Designing a small binder against thioredoxin: what each change did at the interface

The surface to picture is the patch around the active-site loop of a bacterial thioredoxin, where an exposed tryptophan stands beside the first of two cysteines. Thioredoxin uses that cysteine pair to reduce disulfide bonds in other proteins. Around the tryptophan lie a short helix carrying a proline, a histidine and a methionine, and neighbouring loops that offer two aspartates and a few small or nonpolar residues. The binder was a minibinder of 70 residues, built from three helices. All the structures and outcomes described here were computed; nothing was measured.

Target, thioredoxin: MDVSSETFETDVIERSREVPVIVDFWAPWCGPCHMLAPVLEREVERRGGAVELVKVNIDDNPDIARRFAISGIPAVKAFSDGAVVKEFVGAVPPVVVAGFLDALRDEVAA

Starting binder: GKTAREAIKEYSEEIEEAFRKDGKEGLRIALFHYEAMRRIAREHDDEDLEGYIRMNRRSIKRMLEELENQ

In the starting model, the target's Trp29 was the centre of everything. Ile8 on the binder's helix 1, Tyr34 and Met37 on helix 2, and Leu49, Tyr52 and Ile53 on helix 3 all pressed against it. At the edges, the binder's Arg5 and Lys9 formed salt bridges with target Asp59 and Asp60. Binder Phe19 covered target Gly31, Pro32 and Met35, while the side chain of binder Asn56 hydrogen-bonded to the backbone of target Ile73. This design was the first parent.

The first variant placed tyrosine at Leu49, histidine at Tyr52 and leucine at Ile53, all on helix 3. It was predicted to be strongly deleterious, and the parent stayed. All three original residues touched target Trp29, and Tyr52 also reached Ile58, Ile70, Ser71 and Gly72, with a hydrogen bond to the backbone of Ile70. The model found no trustworthy arrangement for the new side chains, so the contacts could not say which change did the damage.

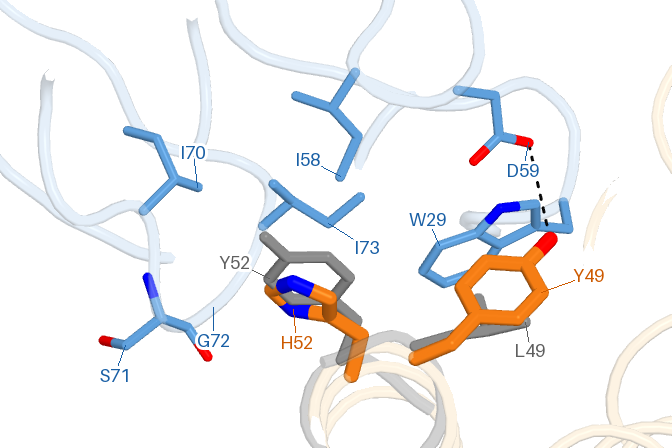
Binder histidine in place of Tyr52 and tyrosine in place of Leu49, with old side chains in gray, new ones in orange and target residues, including Trp29, Ile70 and Ser71, in blue. Here and below, any dashes link polar atoms that lie close in one sampled model; a bond that most other predictions lack is treated as absent in the text.

Next came two changes on helix 1: leucine in place of Lys9 and tryptophan in place of Phe19. The modelled interface deteriorated badly, and neither change was kept. Lys9 had paired with target Asp60, and Phe19 had covered target Gly31, Pro32 and Met35. Leucine carries no charge, so it could not have replaced that salt bridge, which was probably part of the problem. The new interface was too uncertain to show what the bulkier tryptophan did.

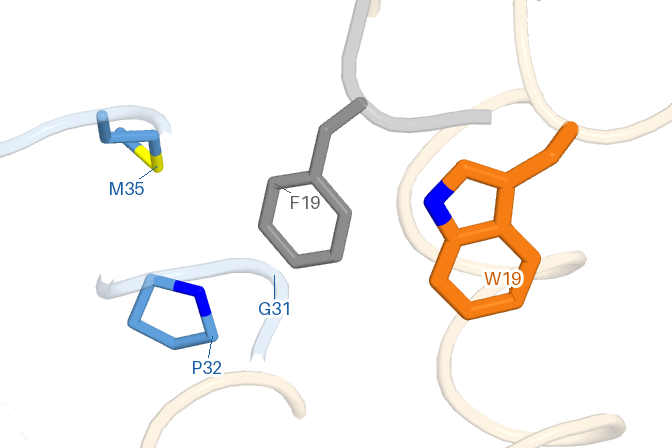
Tryptophan in place of binder Phe19, laid onto the earlier design's pose, with target Gly31, Pro32 and Met35.

Another variant put proline in place of Gly23, on helix 2, and leucine in place of Tyr52, on helix 3. This one was predicted to be beneficial, by a clear margin, and became the parent. Proline made only a glancing contact with target Met35, where glycine had made none that lasted. Leucine kept hold of target Trp29, Ser71 and Gly72 but gave up Ile58, Ile70 and the tyrosine's hydrogen bond. On paper that was a loss, so the contacts did not explain the gain, and the two changes were not separated.

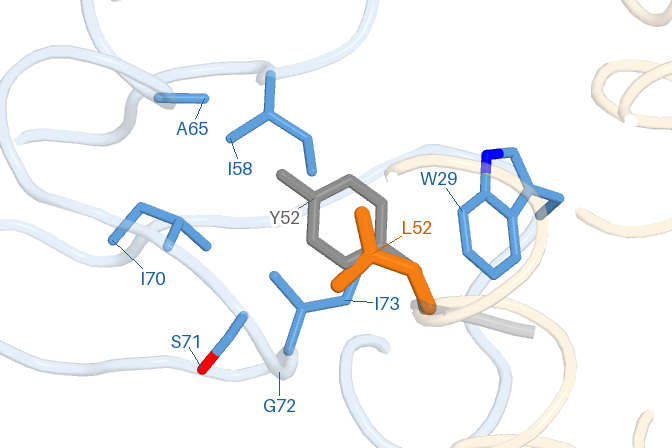
Leucine in place of binder Tyr52, beside target residues including Trp29, Ile70, Ser71 and Gly72.

With that new parent, helix 2 was altered at two places: arginine for Tyr34 and phenylalanine for Met37. The pair was predicted to be severely harmful and was dropped. Tyr34 had rested on target Trp29 while its side chain hydrogen-bonded to the backbones of Trp29 and Gly31; Met37 had also touched Trp29. Arginine brings a positive charge and no aromatic ring, so it was likely a poor stand-in for tyrosine, although the model gave no reliable view of either replacement.

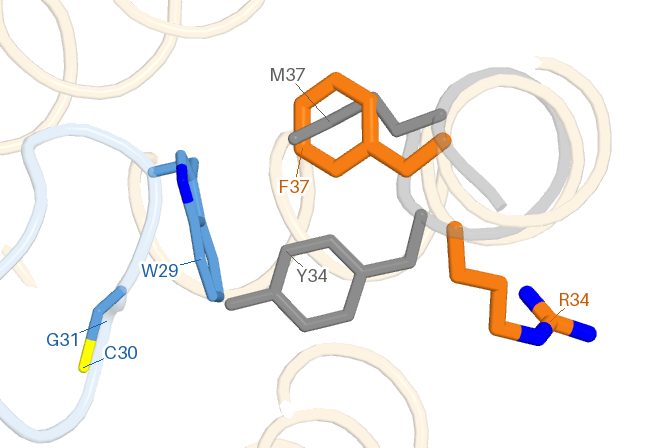
Arginine in place of binder Tyr34 and phenylalanine in place of Met37, near target Trp29, Cys30 and Gly31.

Back on helix 1, a variant carried glutamate in place of Ser12 and tyrosine in place of Ile15. Its modelled interface deteriorated by a large amount, and the parent was retained. Both original residues had lain against target Trp29. Each newcomer is larger than the residue it replaced, so crowding beside that tryptophan is a possible reason. The predicted placement was too unsure to confirm it.

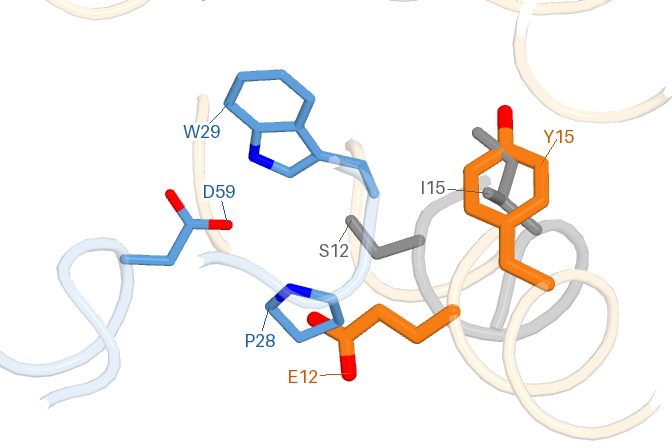
Glutamate in place of binder Ser12 and tyrosine in place of Ile15, near target Pro28, Trp29 and Asp59.

One variant then touched all three helices, with tryptophan for Ser12, lysine for Met37 and valine for Leu49. Strongly deleterious was the prediction, and all three changes were discarded. Every one of the replaced residues had contacted target Trp29. Lysine set a charge where methionine had offered a nonpolar surface, which may have contributed. With three changes and no dependable model of the result, the blame had to stay shared.

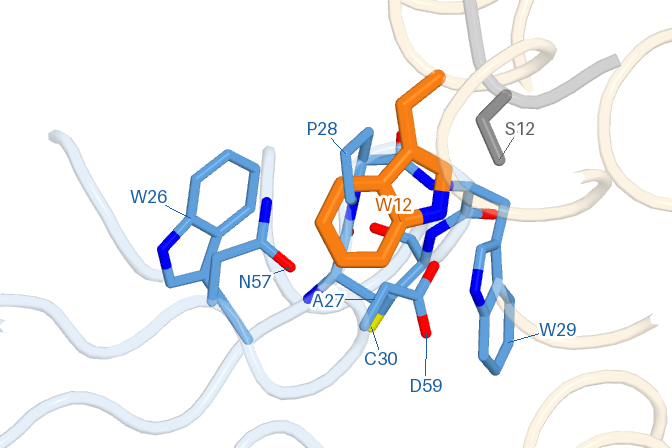
Tryptophan in place of binder Ser12, laid onto the earlier design's pose, near target residues including Trp26, Pro28, Trp29 and Asp59.

Two positions on helix 3 changed together in the following variant: tryptophan replaced Asn56, and leucine replaced Ile60. This was predicted to be very harmful, and the parent stood. Asn56 had sat against target Trp29, Cys30 and Pro32, and its side chain had hydrogen-bonded to the backbone of Ile73. Ile60 had touched Pro32. Tryptophan is far bulkier than asparagine and probably did not fit the same space, but the model could not place it with any assurance.

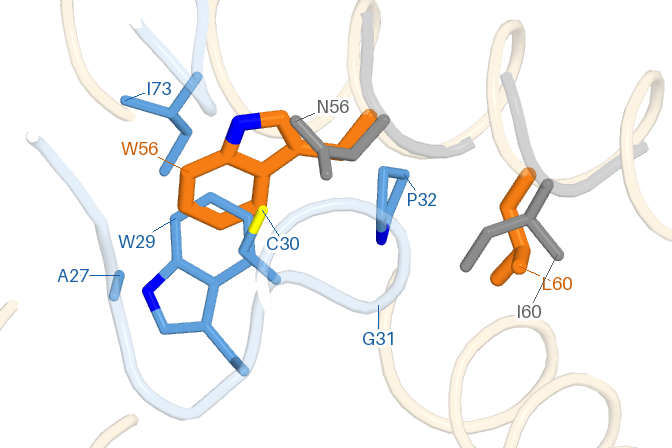
Tryptophan in place of binder Asn56 and leucine in place of Ile60, laid onto the earlier design's pose, near target residues including Trp29, Cys30, Pro32 and Ile73.

Also on helix 3, leucine took the place of Ile53 and alanine the place of Met63. The modelled interface deteriorated sharply, so nothing was carried forward. Leu53 still touched target Trp29. Ala63 touched Met35 instead of the Pro32 that Met63 had covered. Alanine has much less nonpolar surface to offer, a likely weakness here. Elsewhere, binder Ser12 lost Trp29, Glu16 lost Pro28, and Tyr34 lost its hydrogen bond to the backbone of Gly31.

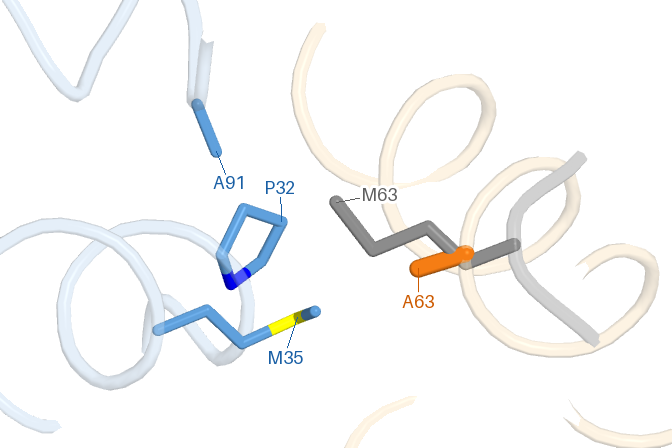
Alanine in place of binder Met63, near target Pro32, Met35 and Ala91.

A subtler pair followed, with phenylalanine in place of Tyr34 and methionine in place of Leu49. Subtle or not, it was predicted to be strongly deleterious, and the parent was unchanged. Phenylalanine is tyrosine without the hydroxyl, so it could not make the hydrogen bonds to the backbones of target Trp29 and Gly31, and it kept no lasting contact at all. Met49 only grazed Trp29 and Asp59. The salt bridge from binder Arg5 to Asp59 went too. The missing hydroxyl is a reasonable suspect, though not an isolated one.

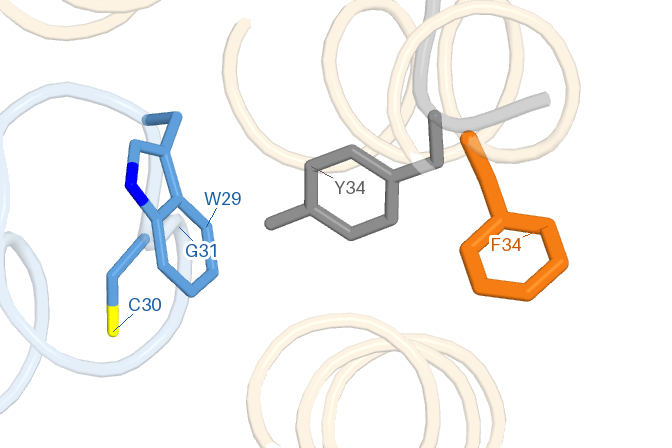
Phenylalanine in place of binder Tyr34, near target Trp29, Cys30 and Gly31.

Helix 1 then took three changes at once: leucine for Ile8, threonine for Ile15 and lysine for Glu16. The prediction was heavily unfavourable, and the variant was set aside. Ile8 had only lightly met target Trp29 and Asp59, Ile15 had pressed on Trp29, and Glu16 had covered Pro28 and His34. Threonine is smaller and more polar than isoleucine, which may have weakened the contact with Trp29. The new interface was not resolved well enough to apportion the loss.

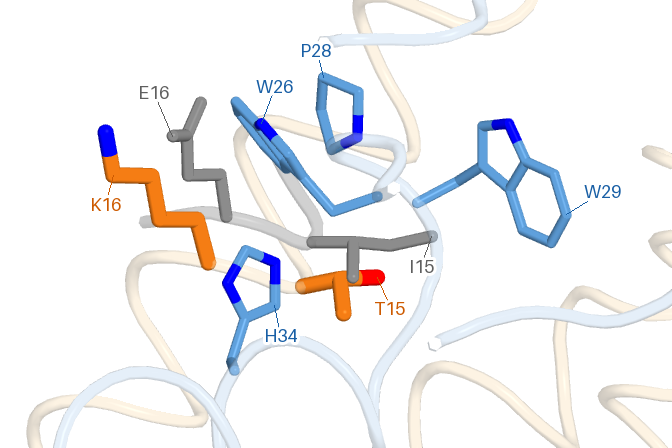
Lysine in place of binder Glu16 and threonine in place of Ile15, near target Trp26, Pro28, Trp29 and His34.

On helix 3, the next variant combined alanine for Met55, serine for Ile60 and leucine for Met63. The modelled interface improved clearly, and all three changes entered the parent. Ala55 gave up Met55's contact with target Gly72, and Ser60 made only light contact with Gly31 and Pro32. Leu63 held on to Pro32, as Met63 had. On helix 2, binder Pro23 now rested on target Met35 and Leu27 on Gly31. Those new contacts may have helped, but no single change could be credited.

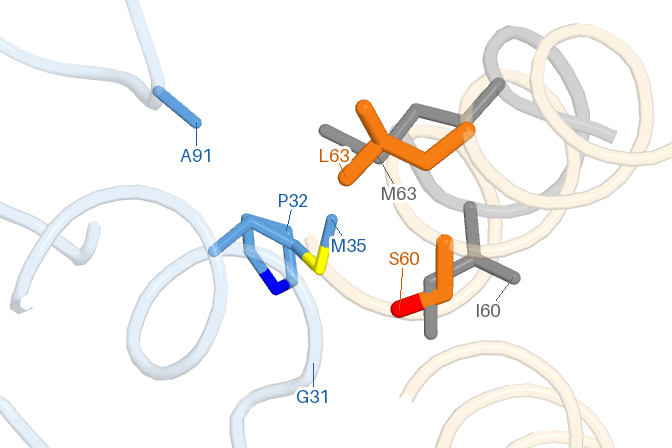
Leucine in place of binder Met63 and serine in place of Ile60, near target Gly31, Pro32, Met35 and Ala91.

From this parent, aspartate replaced Ile15, alanine replaced Phe19, and leucine replaced Ile53. The result was predicted to be strongly harmful, and the parent held. Asp15 only skimmed target Pro28 and Trp29, while Ala19 kept His34 but lost Gly31. Leu53 still met Trp29. The first two changes removed nonpolar bulk from helix 1, the likeliest reason for the decline. New contacts from binder Leu27, Ser60 and Leu67 did not make up for it.

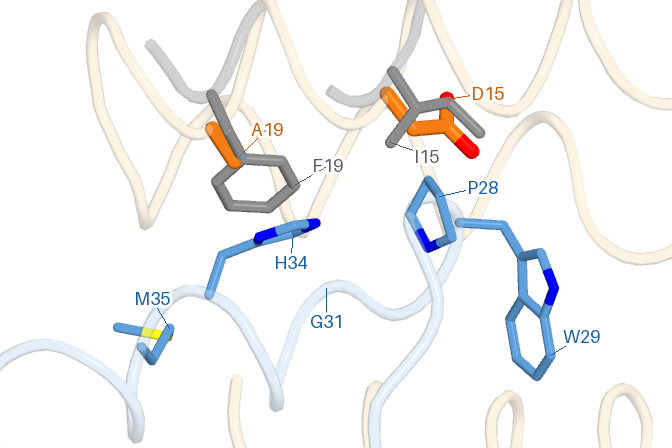
Alanine in place of binder Phe19 and aspartate in place of Ile15, near target Pro28, Trp29, Gly31, His34 and Met35.

Histidine in place of Arg5, phenylalanine in place of Ser12 and leucine in place of Ile53 made up the following variant. It too was predicted to be strongly deleterious, and it was left behind. This was a puzzling case, because contacts were plentiful. His5 hydrogen-bonded to target Asp59 and its backbone, Phe12 lay on Pro28, Trp29 and Asp59, and binder Lys9 paired with Asp60. What had gone was the salt bridge between Arg5 and Asp59, and that may have mattered.

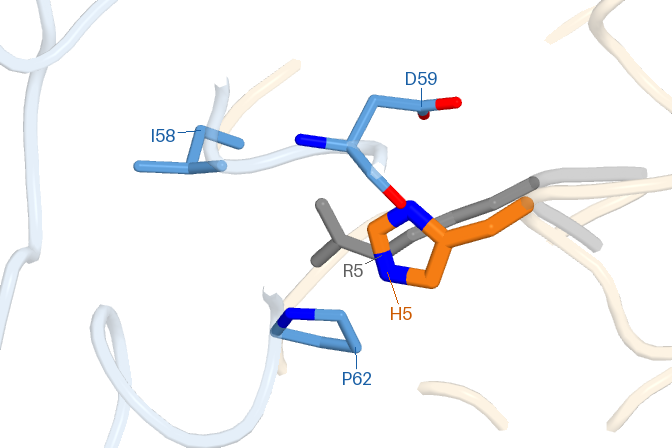
Histidine in place of binder Arg5, near target Ile58, Asp59 and Pro62.

Position 5 changed again, this time to lysine, along with tyrosine in place of Ile8. The pair was predicted to be harmful, though less drastically than many, and the parent stayed. Lys5 remained against target Asp59 but moved its salt bridge to Asp60. Tyr8 gained hydrogen bonds to Trp29 and Asp59. Meanwhile, binder Ser12 and Leu52 both lost Trp29. The larger tyrosine may have displaced those neighbours, at a cost its own new bonds did not cover.

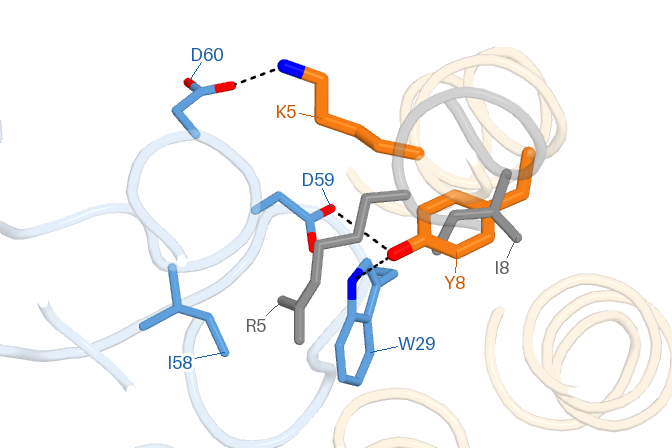
Lysine in place of binder Arg5 and tyrosine in place of Ile8, near target Trp29, Ile58, Asp59 and Asp60.

A further variant on helix 3 had arginine in place of Asn56 and alanine in place of Leu63. Its modelled interface deteriorated severely, and the changes were rejected. Asn56 had again been touching target Trp29, Cys30 and Pro32 while bonding to the backbone of Ile73, and Leu63 had covered Pro32. Arginine is longer than asparagine and charged, so it probably could not occupy the same spot. Neither new side chain was placed convincingly.

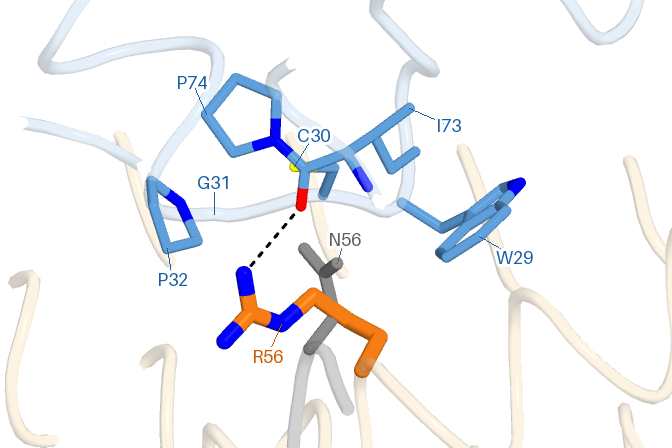
Arginine in place of binder Asn56, near target residues including Trp29, Cys30, Pro32 and Ile73.

Polar residues came next at two helix 3 positions, glutamine for Leu49 and lysine for Leu52. This was predicted to be plainly deleterious, and the parent was kept. Gln49 exchanged its contact with target Trp29 for a hydrogen bond to Asp59. Lys52 still lay along Trp29 and Ser71, and its side chain hydrogen-bonded to the backbone of Ile70. Position 52 therefore looked well occupied, and the nonpolar contact lost at position 49 is the likelier weakness.

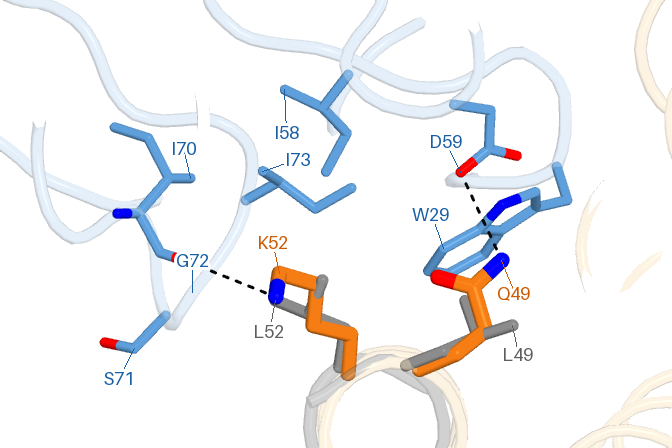
Lysine in place of binder Leu52 and glutamine in place of Leu49, near target residues including Trp29, Asp59, Ile70 and Ser71.

Isoleucine then went in at both Leu52 and Ser60. The variant was predicted to be strongly harmful, so the parent remained. Ile52 kept target Trp29 and Ser71 and exchanged Gly72 for Ile73, while Ile60 covered Pro32 more fully than serine had. Away from the changes, binder Pro23 lost Met35 and Asn56 lost Cys30. Those losses looked modest beside the size of the drop, which the contacts did not fully explain.

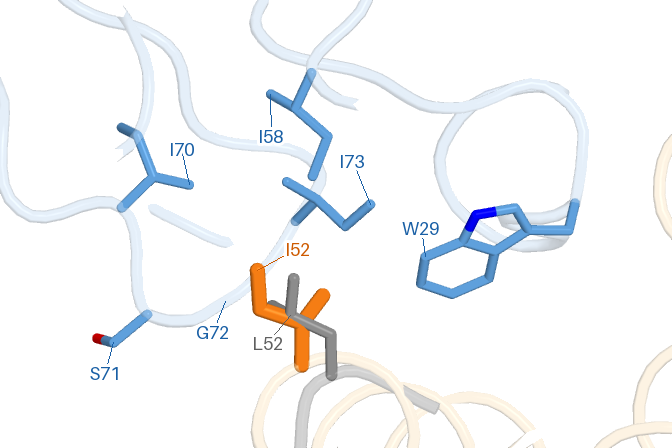
Isoleucine in place of binder Leu52, near target residues including Trp29, Ile70, Ser71 and Ile73.

Glutamine in place of Leu52 and isoleucine in place of Leu63 formed another helix 3 pair. It was predicted to be helpful, clearly so, and both changes were carried forward. Gln52 stayed on target Trp29 and Ser71, and its side chain added a hydrogen bond to the backbone of Ser71. Ile63 held Pro32 and also reached Met35. Each change came with a plausible gain, polar at one site and nonpolar at the other, but they were not tested apart.

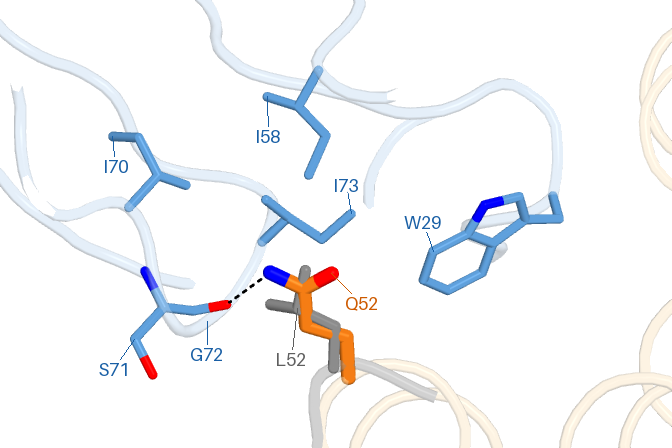
Glutamine in place of binder Leu52, near target residues including Trp29, Ile70, Ser71 and Gly72.

That variant was the best design overall, and it was predicted to be far better than the starting binder. It differed from the start at five positions: Pro23, Gln52, Ala55, Ser60 and Ile63.

Best design: GKTAREAIKEYSEEIEEAFRKDPKEGLRIALFHYEAMRRIAREHDDEDLEGQIRANRRSSKRILEELENQ

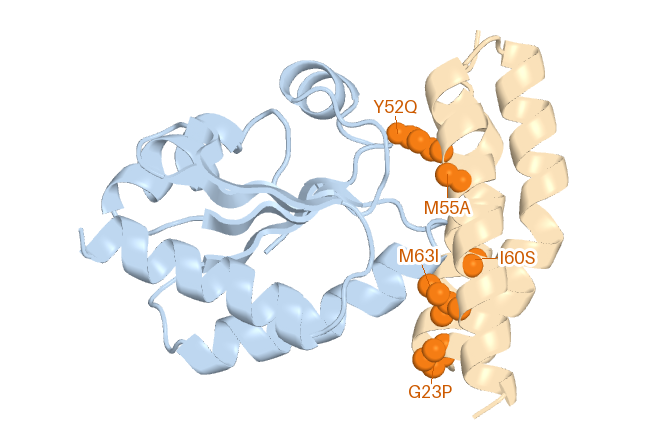
The whole final complex, with the target in pale blue, the binder in pale orange and the side chains that differ from the start as orange spheres.

So what does this target want from a binder? Above all, the predictions favor a snug, mostly nonpolar surround for target Trp29. In the best design, Ile8, Ile15, Met37, Leu49 and Ile53 supplied it. Every variant that changed any of these was predicted to be worse, although none was changed alone. Leucine at position 53 kept its contact with Trp29 wherever the model was clear, so its part in those losses remains open. Serine suited position 12, where glutamate, tryptophan and phenylalanine all appeared in unfavourable variants.

Around that core, a few polar side chains seem to need the right shape as well as the right chemistry. Tyrosine at 34 offers both a ring for Trp29 and a hydroxyl that bonds to the loop's backbone. Asparagine at 56 is small enough to sit near Pro32 and bond to the backbone of Ile73; tryptophan and arginine fared badly there. Arginine at 5 pairs with Asp59, and neither histidine nor lysine matched it in the combinations tried.

Position 52 was the most adaptable. Leucine and then glutamine appeared in improved designs, while histidine, lysine and isoleucine appeared in worse ones, so neither polarity nor size alone predicts success there. Near Pro32 and Met35, the predictions favor leucine or isoleucine at 63 over alanine, and phenylalanine at 19 over tryptophan or alanine. What to avoid, then, is charge or lost nonpolar surface against Trp29, oversized side chains at 12 and 56, and any assumption that more contacts mean a better design. Several variants here gained contacts and were still predicted to be worse.